Mutating a nanobody against ClpS

The nanobody in this post covers a patch of ClpS made of two helices and a neighboring loop, where exposed hydrophobic side chains lie beside acidic ones. The target, the ATP-dependent Clp protease adapter protein ClpS, comes from Clostridium acetobutylicum. Every structure and change in binding here is a prediction, and none has been measured.

Target: MSLKTSFDENIKQKHKIEKPKMYKVILHNDDYTTMEFVIEILINVFNKVPANAVKITFDVHKNGIGIAGVYPYDIAATKINEVKKLAYKNGYPLKLTMGEV

Starting nanobody: QVQLQESGGGLVQPGGSLRLSCAASGFTFSDNTMYWVRQAPEKGLEWVSTIFAKYGVAYYKDSVKGRFTVSRDNAKNTLYLQMNSLKPEDAAQYYCAKELNPRWLAPPDNPELLYRGQGTQVTVSS

Co-folded model of the target and the binder:
Amino acid sequence: MSLKTSFDENIKQKHKIEKPKMYKVILHNDDYTTMEFVIEILINVFNKVPANAVKITFDVHKNGIGIAGVYPYDIAATKINEVKKLAYKNGYPLKLTMGEV
Amino acid sequence: QVQLQESGGGLVQPGGSLRLSCAASGFTFSDNTMYWVRQAPEKGLEWVSTIFAKYGVAYYKDSVKGRFTVSRDNAKNTLYLQMNSLKPEDAAQYYCAKELNPRWLAPPDNPELLYRGQGTQVTVSS
Repeated sequence: MSLKTSFDENIKQKHKIEKPKMYKVILHNDDYTTMEFVIEILINVFNKVPANAVKITFDVHKNGIGIAGVYPYDIAATKINEVKKLAYKNGYPLKLTMGEV
Repeated sequence: QVQLQESGGGLVQPGGSLRLSCAASGFTFSDNTMYWVRQAPEKGLEWVSTIFAKYGVAYYKDSVKGRFTVSRDNAKNTLYLQMNSLKPEDAAQYYCAKELNPRWLAPPDNPELLYRGQGTQVTVSS
């Protein structure tokens, strides 16, 4: 049996596996983080188009929370950590959480 | 000191158009989110639109979306509001505005917290 054949069967086996659990990344309102900063991270970290970034930012203001995106766990955690570093560098107390969809 | 001077208001028939201008000075215009707000007689101050400093992205009150366009010229320190398809409900004193404390997630539902100029009157009559 060749390694190529074994690799192909592993790929087919992975295709039968259920989709990974997905997590929404939640932005929380506060009194110090600027709307401009929130728009910036939504575009650059969460890959939102500018119009959508502005809408999400207003949702955070109006509803206290907004959804930055939906990702598998490891991707959501990585993006949250990247934003936490950026917020810390700028002195903002921006809070991000994740929740299972 | 921050100065905002609005102009371009006037009398127009329903369905007509006006372009408002706001000359800004005393702050770095290109770094600041800018707003249009309005006040009709015996009404509270109402948010109309926001234009952000970076990317020039704009956001509008639902009732003016598609009819109004906010824009900015950072080289001229000037904010604009193009108003098309004007309705009697749009008649108001219009103000150019900015936040004095931009470190807050400033609420468009609290336009009274914004610093604004003297305003320009828009009258819509048949």

Numbering is sequential along each chain and follows no antibody scheme. Mutations are always in the nanobody, whose binding loops are CDR1, CDR2 and CDR3. Each mutant is compared with the parent, the best design so far, and its mutations carry forward only if it does better.

We begin with K54->Y in CDR2. The lysine forms a salt bridge with target E40, and its backbone hydrogen-bonds to target E36. The predicted effect on the nanobody's hold: looser. The mutant has no reliable pose, but losing a positive charge beside an acidic patch is a plausible cause.

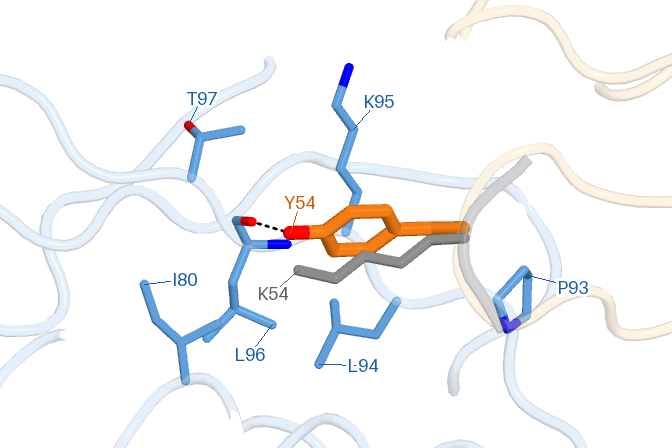
K54->Y, with the parent overlaid on the new pose near target I80 and P93 to T97, showing the old side chain in gray, the new in orange and target residues in blue. Here and below, any dashes link polar atoms that lie close in one sampled model; the text goes by what most predictions agree on, which may be fewer bonds.

Next come R103->S, L105->M and P108->I in CDR3. R103 grazes the target loop around Y32, L105 rests on target T34 and M35, and P108 on target F58 and H61. With these mutations, predicted binding improves, and all three enter the parent. S103 and M105 make only light contact, I108 keeps F58, and nanobody A106 replaces P107 against H61. Nanobody W104, which lay on target D31, now sits in a pocket. That reseating may explain the gain, though no single mutation can be credited.

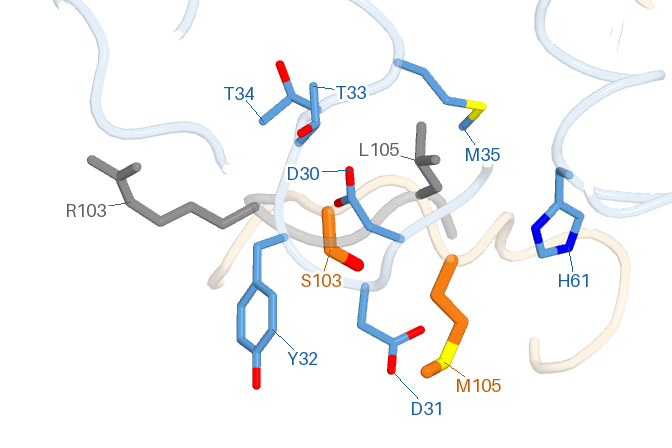
R103->S and L105->M beside target D30 to M35 and H61.

T33->H in CDR1 comes with K54->H and I108->M. The old residues hydrogen-bond to target E36, pair with target E40 and lean on target F58, respectively. For this mutant, predicted affinity declines sharply. Its placement is uncertain, though histidine, bulkier than threonine and mostly uncharged, may serve both glutamates poorly.

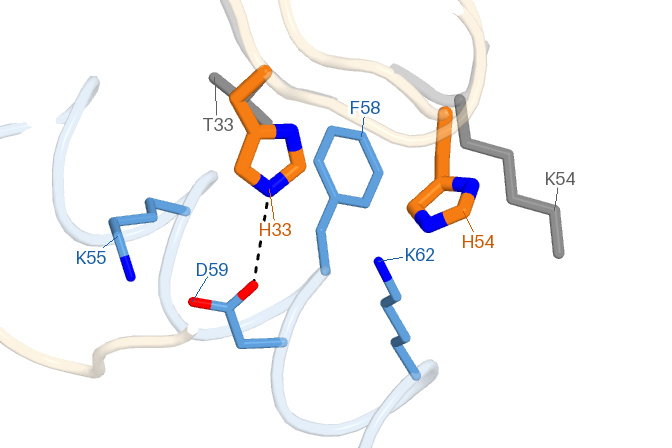
T33->H and K54->H, with the parent overlaid on the new pose near target K55, F58, D59 and K62.

P102->N, A106->Y and D109->N all fall in CDR3. P102 brushes target T34, while A106 lies against target H61 and D109 hydrogen-bonds to it. The modelled hold is looser. No dependable structure emerges, so contacts cannot tell us which mutation is responsible.

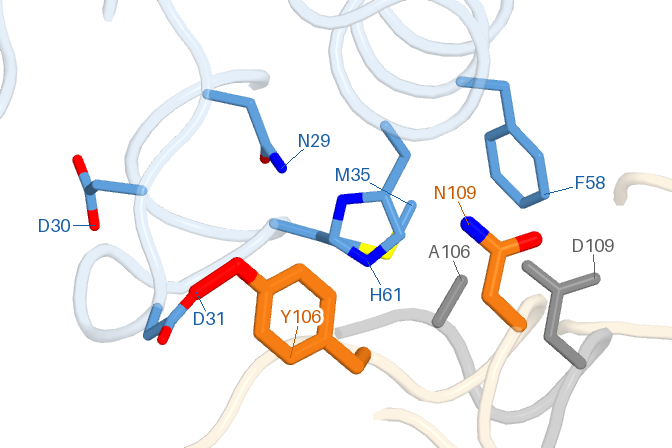
A106->Y and D109->N with target N29 to D31, M35, F58 and H61.

Another CDR3 set is L100->E, W104->G and A106->N. L100 has no lasting contact, A106 touches target H61, and W104 fills a pocket whose lining includes target M35, V38, V60 and L94. With these changes, predicted binding holds steady, and the parent stays. G104 only skims the target, but N106 hydrogen-bonds to H61, nanobody M105 reaches target T33, and framework W47 meets target F58. These gains may offset the emptied pocket.

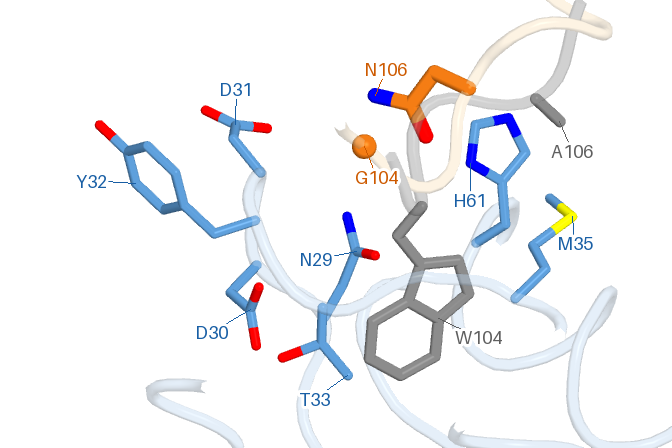
W104->G and A106->N with target N29 to T33, M35 and H61.

Y59->V shrinks a CDR2 side chain lying on target V54 and F58. For this mutant, computed affinity is about the same, so tyrosine stays. Valine touches the same residues, suggesting that a smaller hydrophobic group can do the job, although nearby contacts also shift.

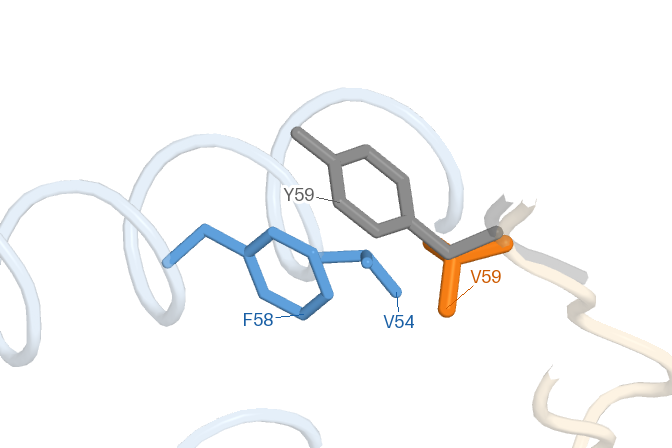
Y59->V against target V54 and F58.

Y55->K replaces a CDR2 ring resting on target I43 and P50. The predicted hold is far looser. The mutant cannot be placed with confidence, but a charged, flexible lysine is probably a poor cover for this hydrophobic spot.

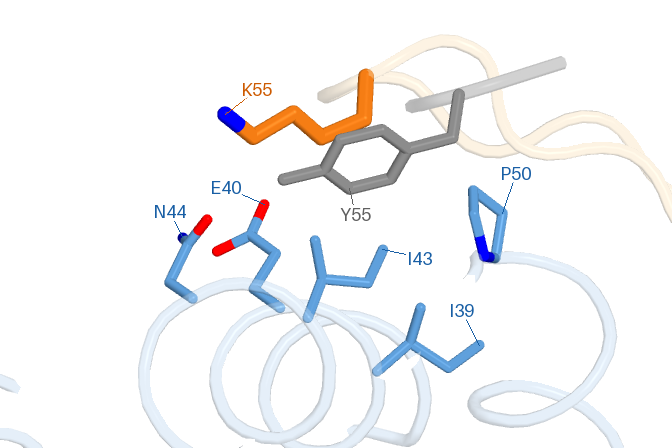
Y55->K near target I39, E40, I43, N44 and P50.

A106->P alters the CDR3 residue lying against target H61. With proline, predicted binding improves, and this becomes the parent. P106 touches target M35 and F58 as well as H61, and nanobody S103 gains a backbone-to-backbone hydrogen bond with M35. The ring likely adds nonpolar contact while stiffening the loop in a useful shape.

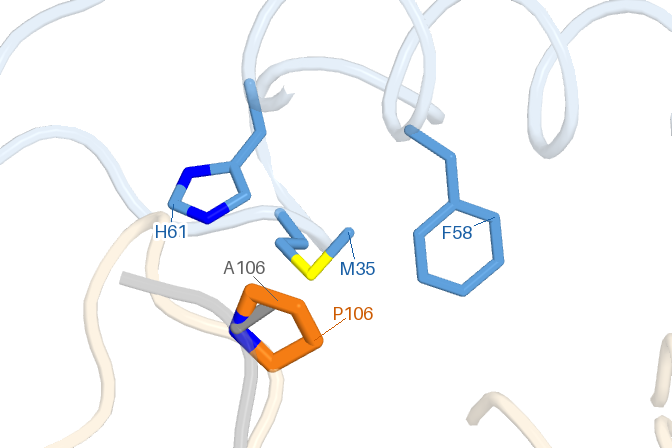
A106->P against target M35, F58 and H61.

D31->Y, V57->L and S103->M span all three loops. Nanobody D31 grazes target E36, V57 sits on target P50 and V54, and S103 bonds to the backbone of target M35. For this mutant, predicted affinity declines. Y31 still makes little contact, and M103 keeps the backbone bond. L57 trades target V54 for A51, and nanobody F52 loses target E36 and F58, so a nudged CDR2 may be the cost.

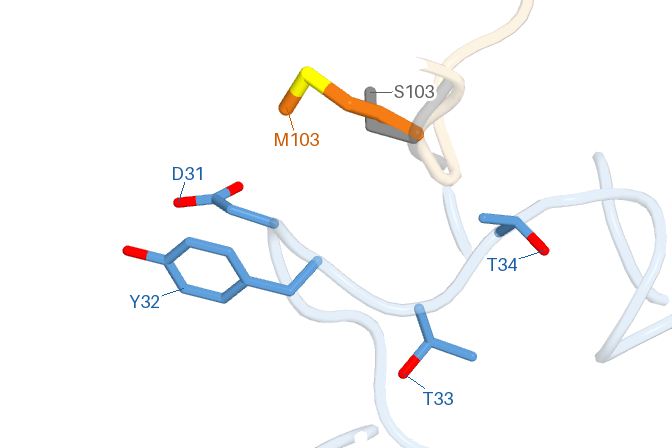
S103->M beside target D31, Y32, T33 and T34.

I108->Q changes a CDR3 residue that now only brushes target F58. The modelled hold is tighter, and glutamine joins the parent. Q108 has no stable target contact. Nanobody P102 settles on target T34, while K54 loses some contact with the target's glutamates. A polar residue may suit an exposed position, but the contacts do not clearly explain the gain.

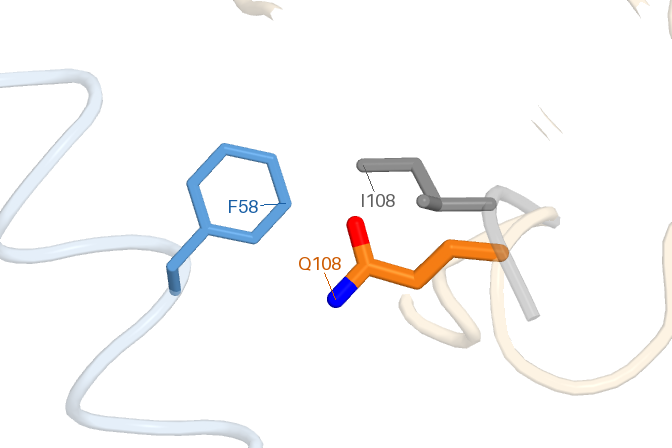
I108->Q near target F58.

T33->Y, W104->Y and P106->Q replace the hydrogen-bond partner of target E36, the pocket tryptophan, and the proline on target F58 and H61. With these mutations, predicted binding weakens greatly. There is no trustworthy pose, and the loss cannot be divided among them.

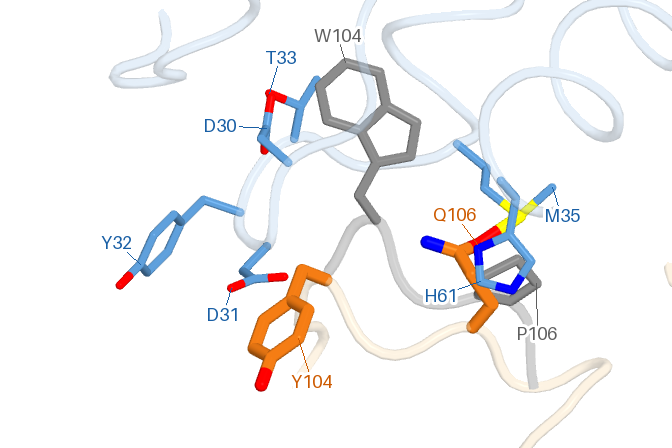
W104->Y and P106->Q, with the parent overlaid on the new pose near target D30 to T33, M35 and H61.

T33->Y also appears with F52->V and V57->F. Nanobody T33 bonds to target E36, F52 in CDR2 spreads over target M35, E36, I39, V54 and F58, and V57 covers target P50 and V54. For this mutant, computed affinity falls steeply, and no convincing pose is found. Redistributing bulk may spoil the fit against the helices, even though both CDR2 positions stay hydrophobic.

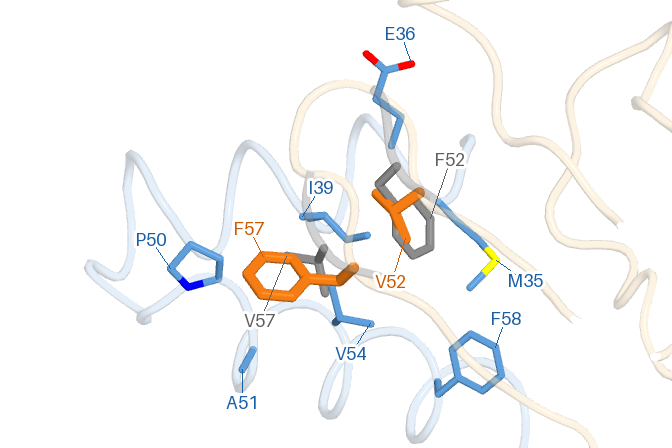
F52->V and V57->F with target M35, E36, I39, P50, A51, V54 and F58.

A53->I enlarges a CDR2 residue whose backbone hydrogen-bonds to target E36. The predicted effect: a much looser hold. I53 makes no lasting contact, and neighboring F52 also loses E36. A branched side chain probably keeps this stretch of backbone from approaching the glutamate.

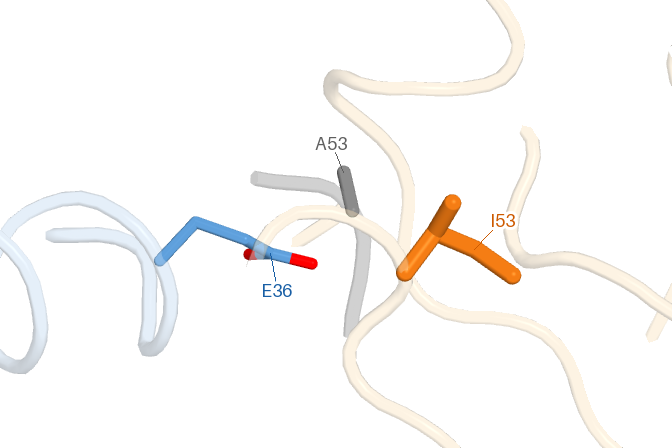
A53->I beside target E36.

F52->Y, Y55->V and P106->L change the phenylalanine spanning the target helices, the tyrosine on target I43 and P50, and the proline on target F58 and H61. With this set, predicted binding weakens markedly. On the target, Y52 keeps only E36 and I39, V55 touches I39 and I43, and L106 adds M35 and K62. Nanobody S103 loses its backbone bond. That loss and the reduced packing at position 52 plausibly outweigh leucine's longer reach.

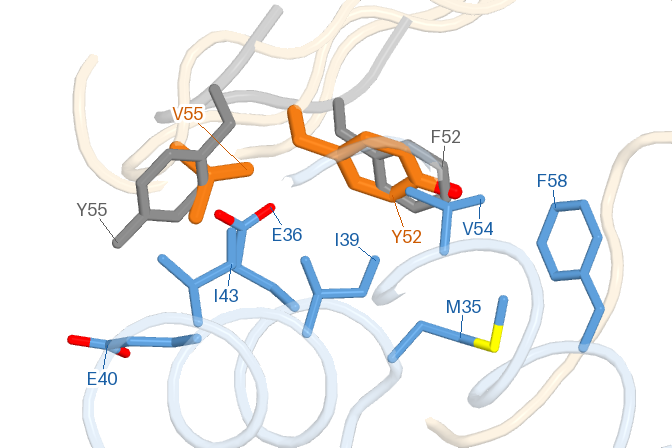
F52->Y and Y55->V with target M35, E36, I39, E40, I43, V54 and F58.

V57->S, P102->N and M105->H put polar groups where the parent touches the target at P50 and V54, at T34, and at H61, respectively. For this mutant, expected affinity drops a long way. Its pose is unresolved, so lost nonpolar contact is only a guess at the cause.

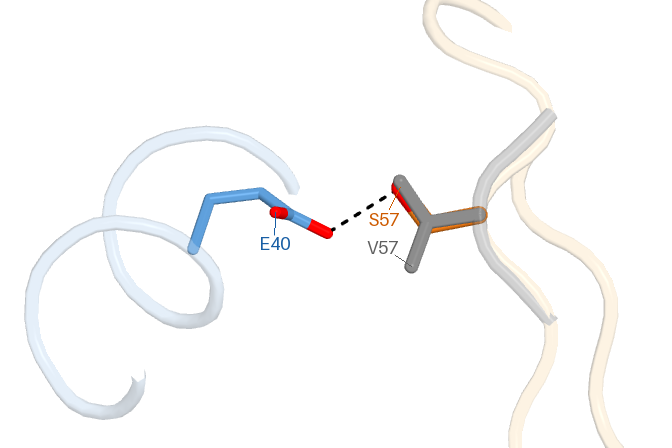
V57->S, with the parent overlaid on the new pose near target E40.

T33->R, F52->I and W104->S alter the threonine bonded to target E36 and the aromatic residues on the helices and in the pocket. The computed hold is far looser. R33 gains a salt bridge to E36, but I52 retains only target M35 and I39, and S104 bonds to the target's backbone around D30, D31 and M35 without filling the pocket. The new polar contacts apparently cannot repay the lost burial.

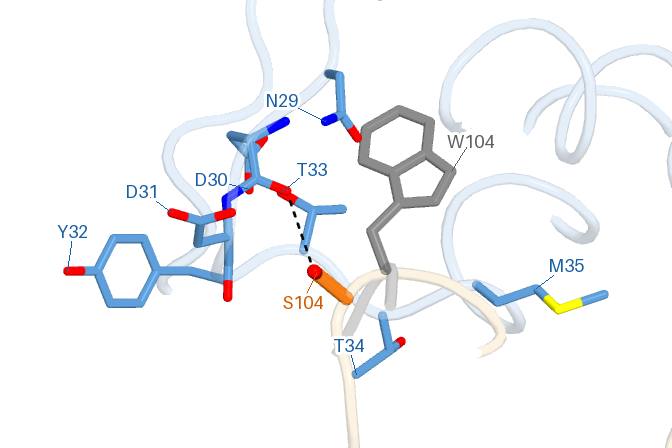
W104->S beside target N29 to M35.

W104->L changes the pocket residue alone. Besides its broad packing, the tryptophan hydrogen-bonds to the backbone of target T57. With leucine, predicted binding weakens severely. L104 keeps its own backbone bonds but no longer reaches target V38, T57, V60 or L94. It likely lacks both the size and the ring NH that this pocket suits. The earlier glycine mutant held steady, but it had a different parent and companion mutations that may have compensated.

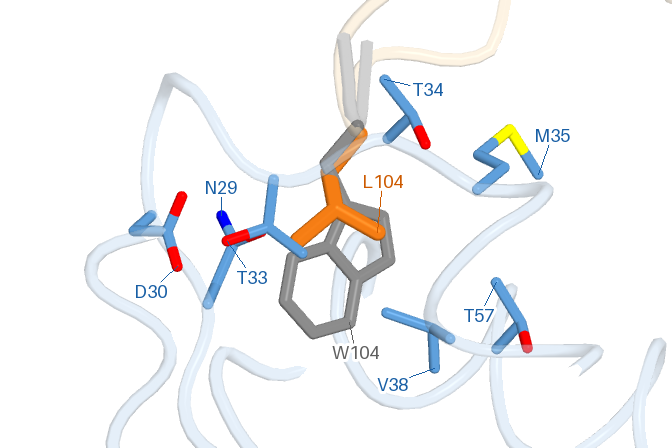
W104->L with target N29, D30, T33 to M35, V38 and T57.

P106->A restores alanine where proline meets target F58 and H61. For this mutant, predicted affinity declines sharply. Alanine still touches both and some contacts appear elsewhere, but nanobody S103 loses its bond to target M35. That bond arrived with proline, which supports the idea that the ring works by shaping the loop.

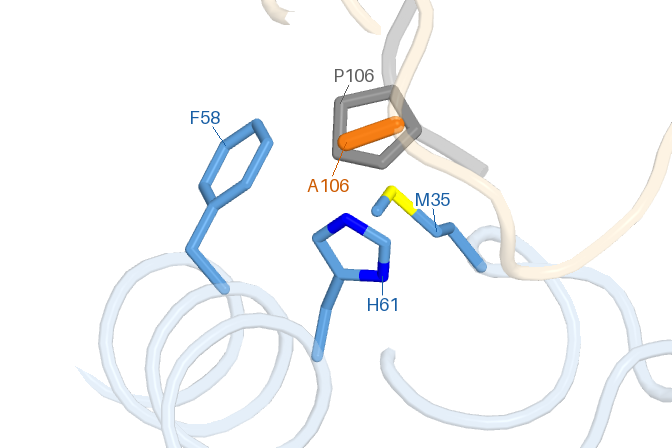
P106->A with target M35, F58 and H61.

The best design overall carries R103->S, L105->M, A106->P and P108->Q, the last by way of isoleucine. It is predicted to bind far better than the starting nanobody, with moderate confidence in the modelled interface.

Final nanobody: QVQLQESGGGLVQPGGSLRLSCAASGFTFSDNTMYWVRQAPEKGLEWVSTIFAKYGVAYYKDSVKGRFTVSRDNAKNTLYLQMNSLKPEDAAQYYCAKELNPSWMPPQDNPELLYRGQGTQVTVSS

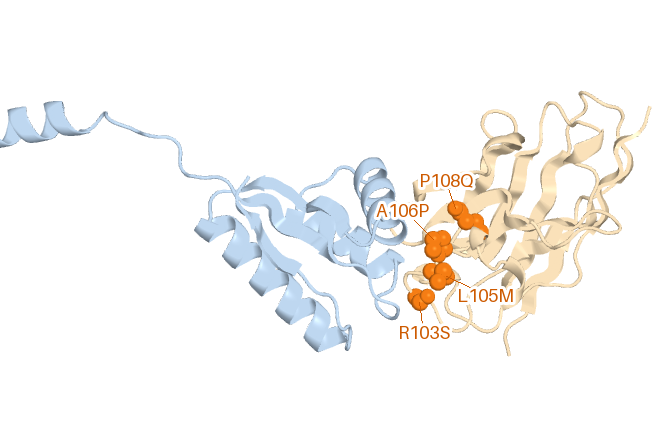
The final complex, with ClpS in pale blue, the nanobody in pale orange and the side chains that differ from the start as orange spheres.

Against this face of ClpS, the predictions favor two aromatic anchors on the nanobody: W104 in the pocket and F52 across the helices. In CDR3 they favor proline at 106, which seems to hold the backbone of 103 against target M35, and glutamine over isoleucine at 108. The target's acidic E36 and E40 are best met by a small hydrogen-bonding residue at nanobody position 33, alanine at 53 and a positive charge at 54. Its hydrophobic I43, P50 and V54 suit the nanobody's Y55 and V57, while nanobody position 59 accepts either tyrosine or valine. The predictions argue against adding bulk at 53, putting lysine at 55, giving up the lysine at 54 or the proline at 106, and shrinking the anchors without making up the contact elsewhere.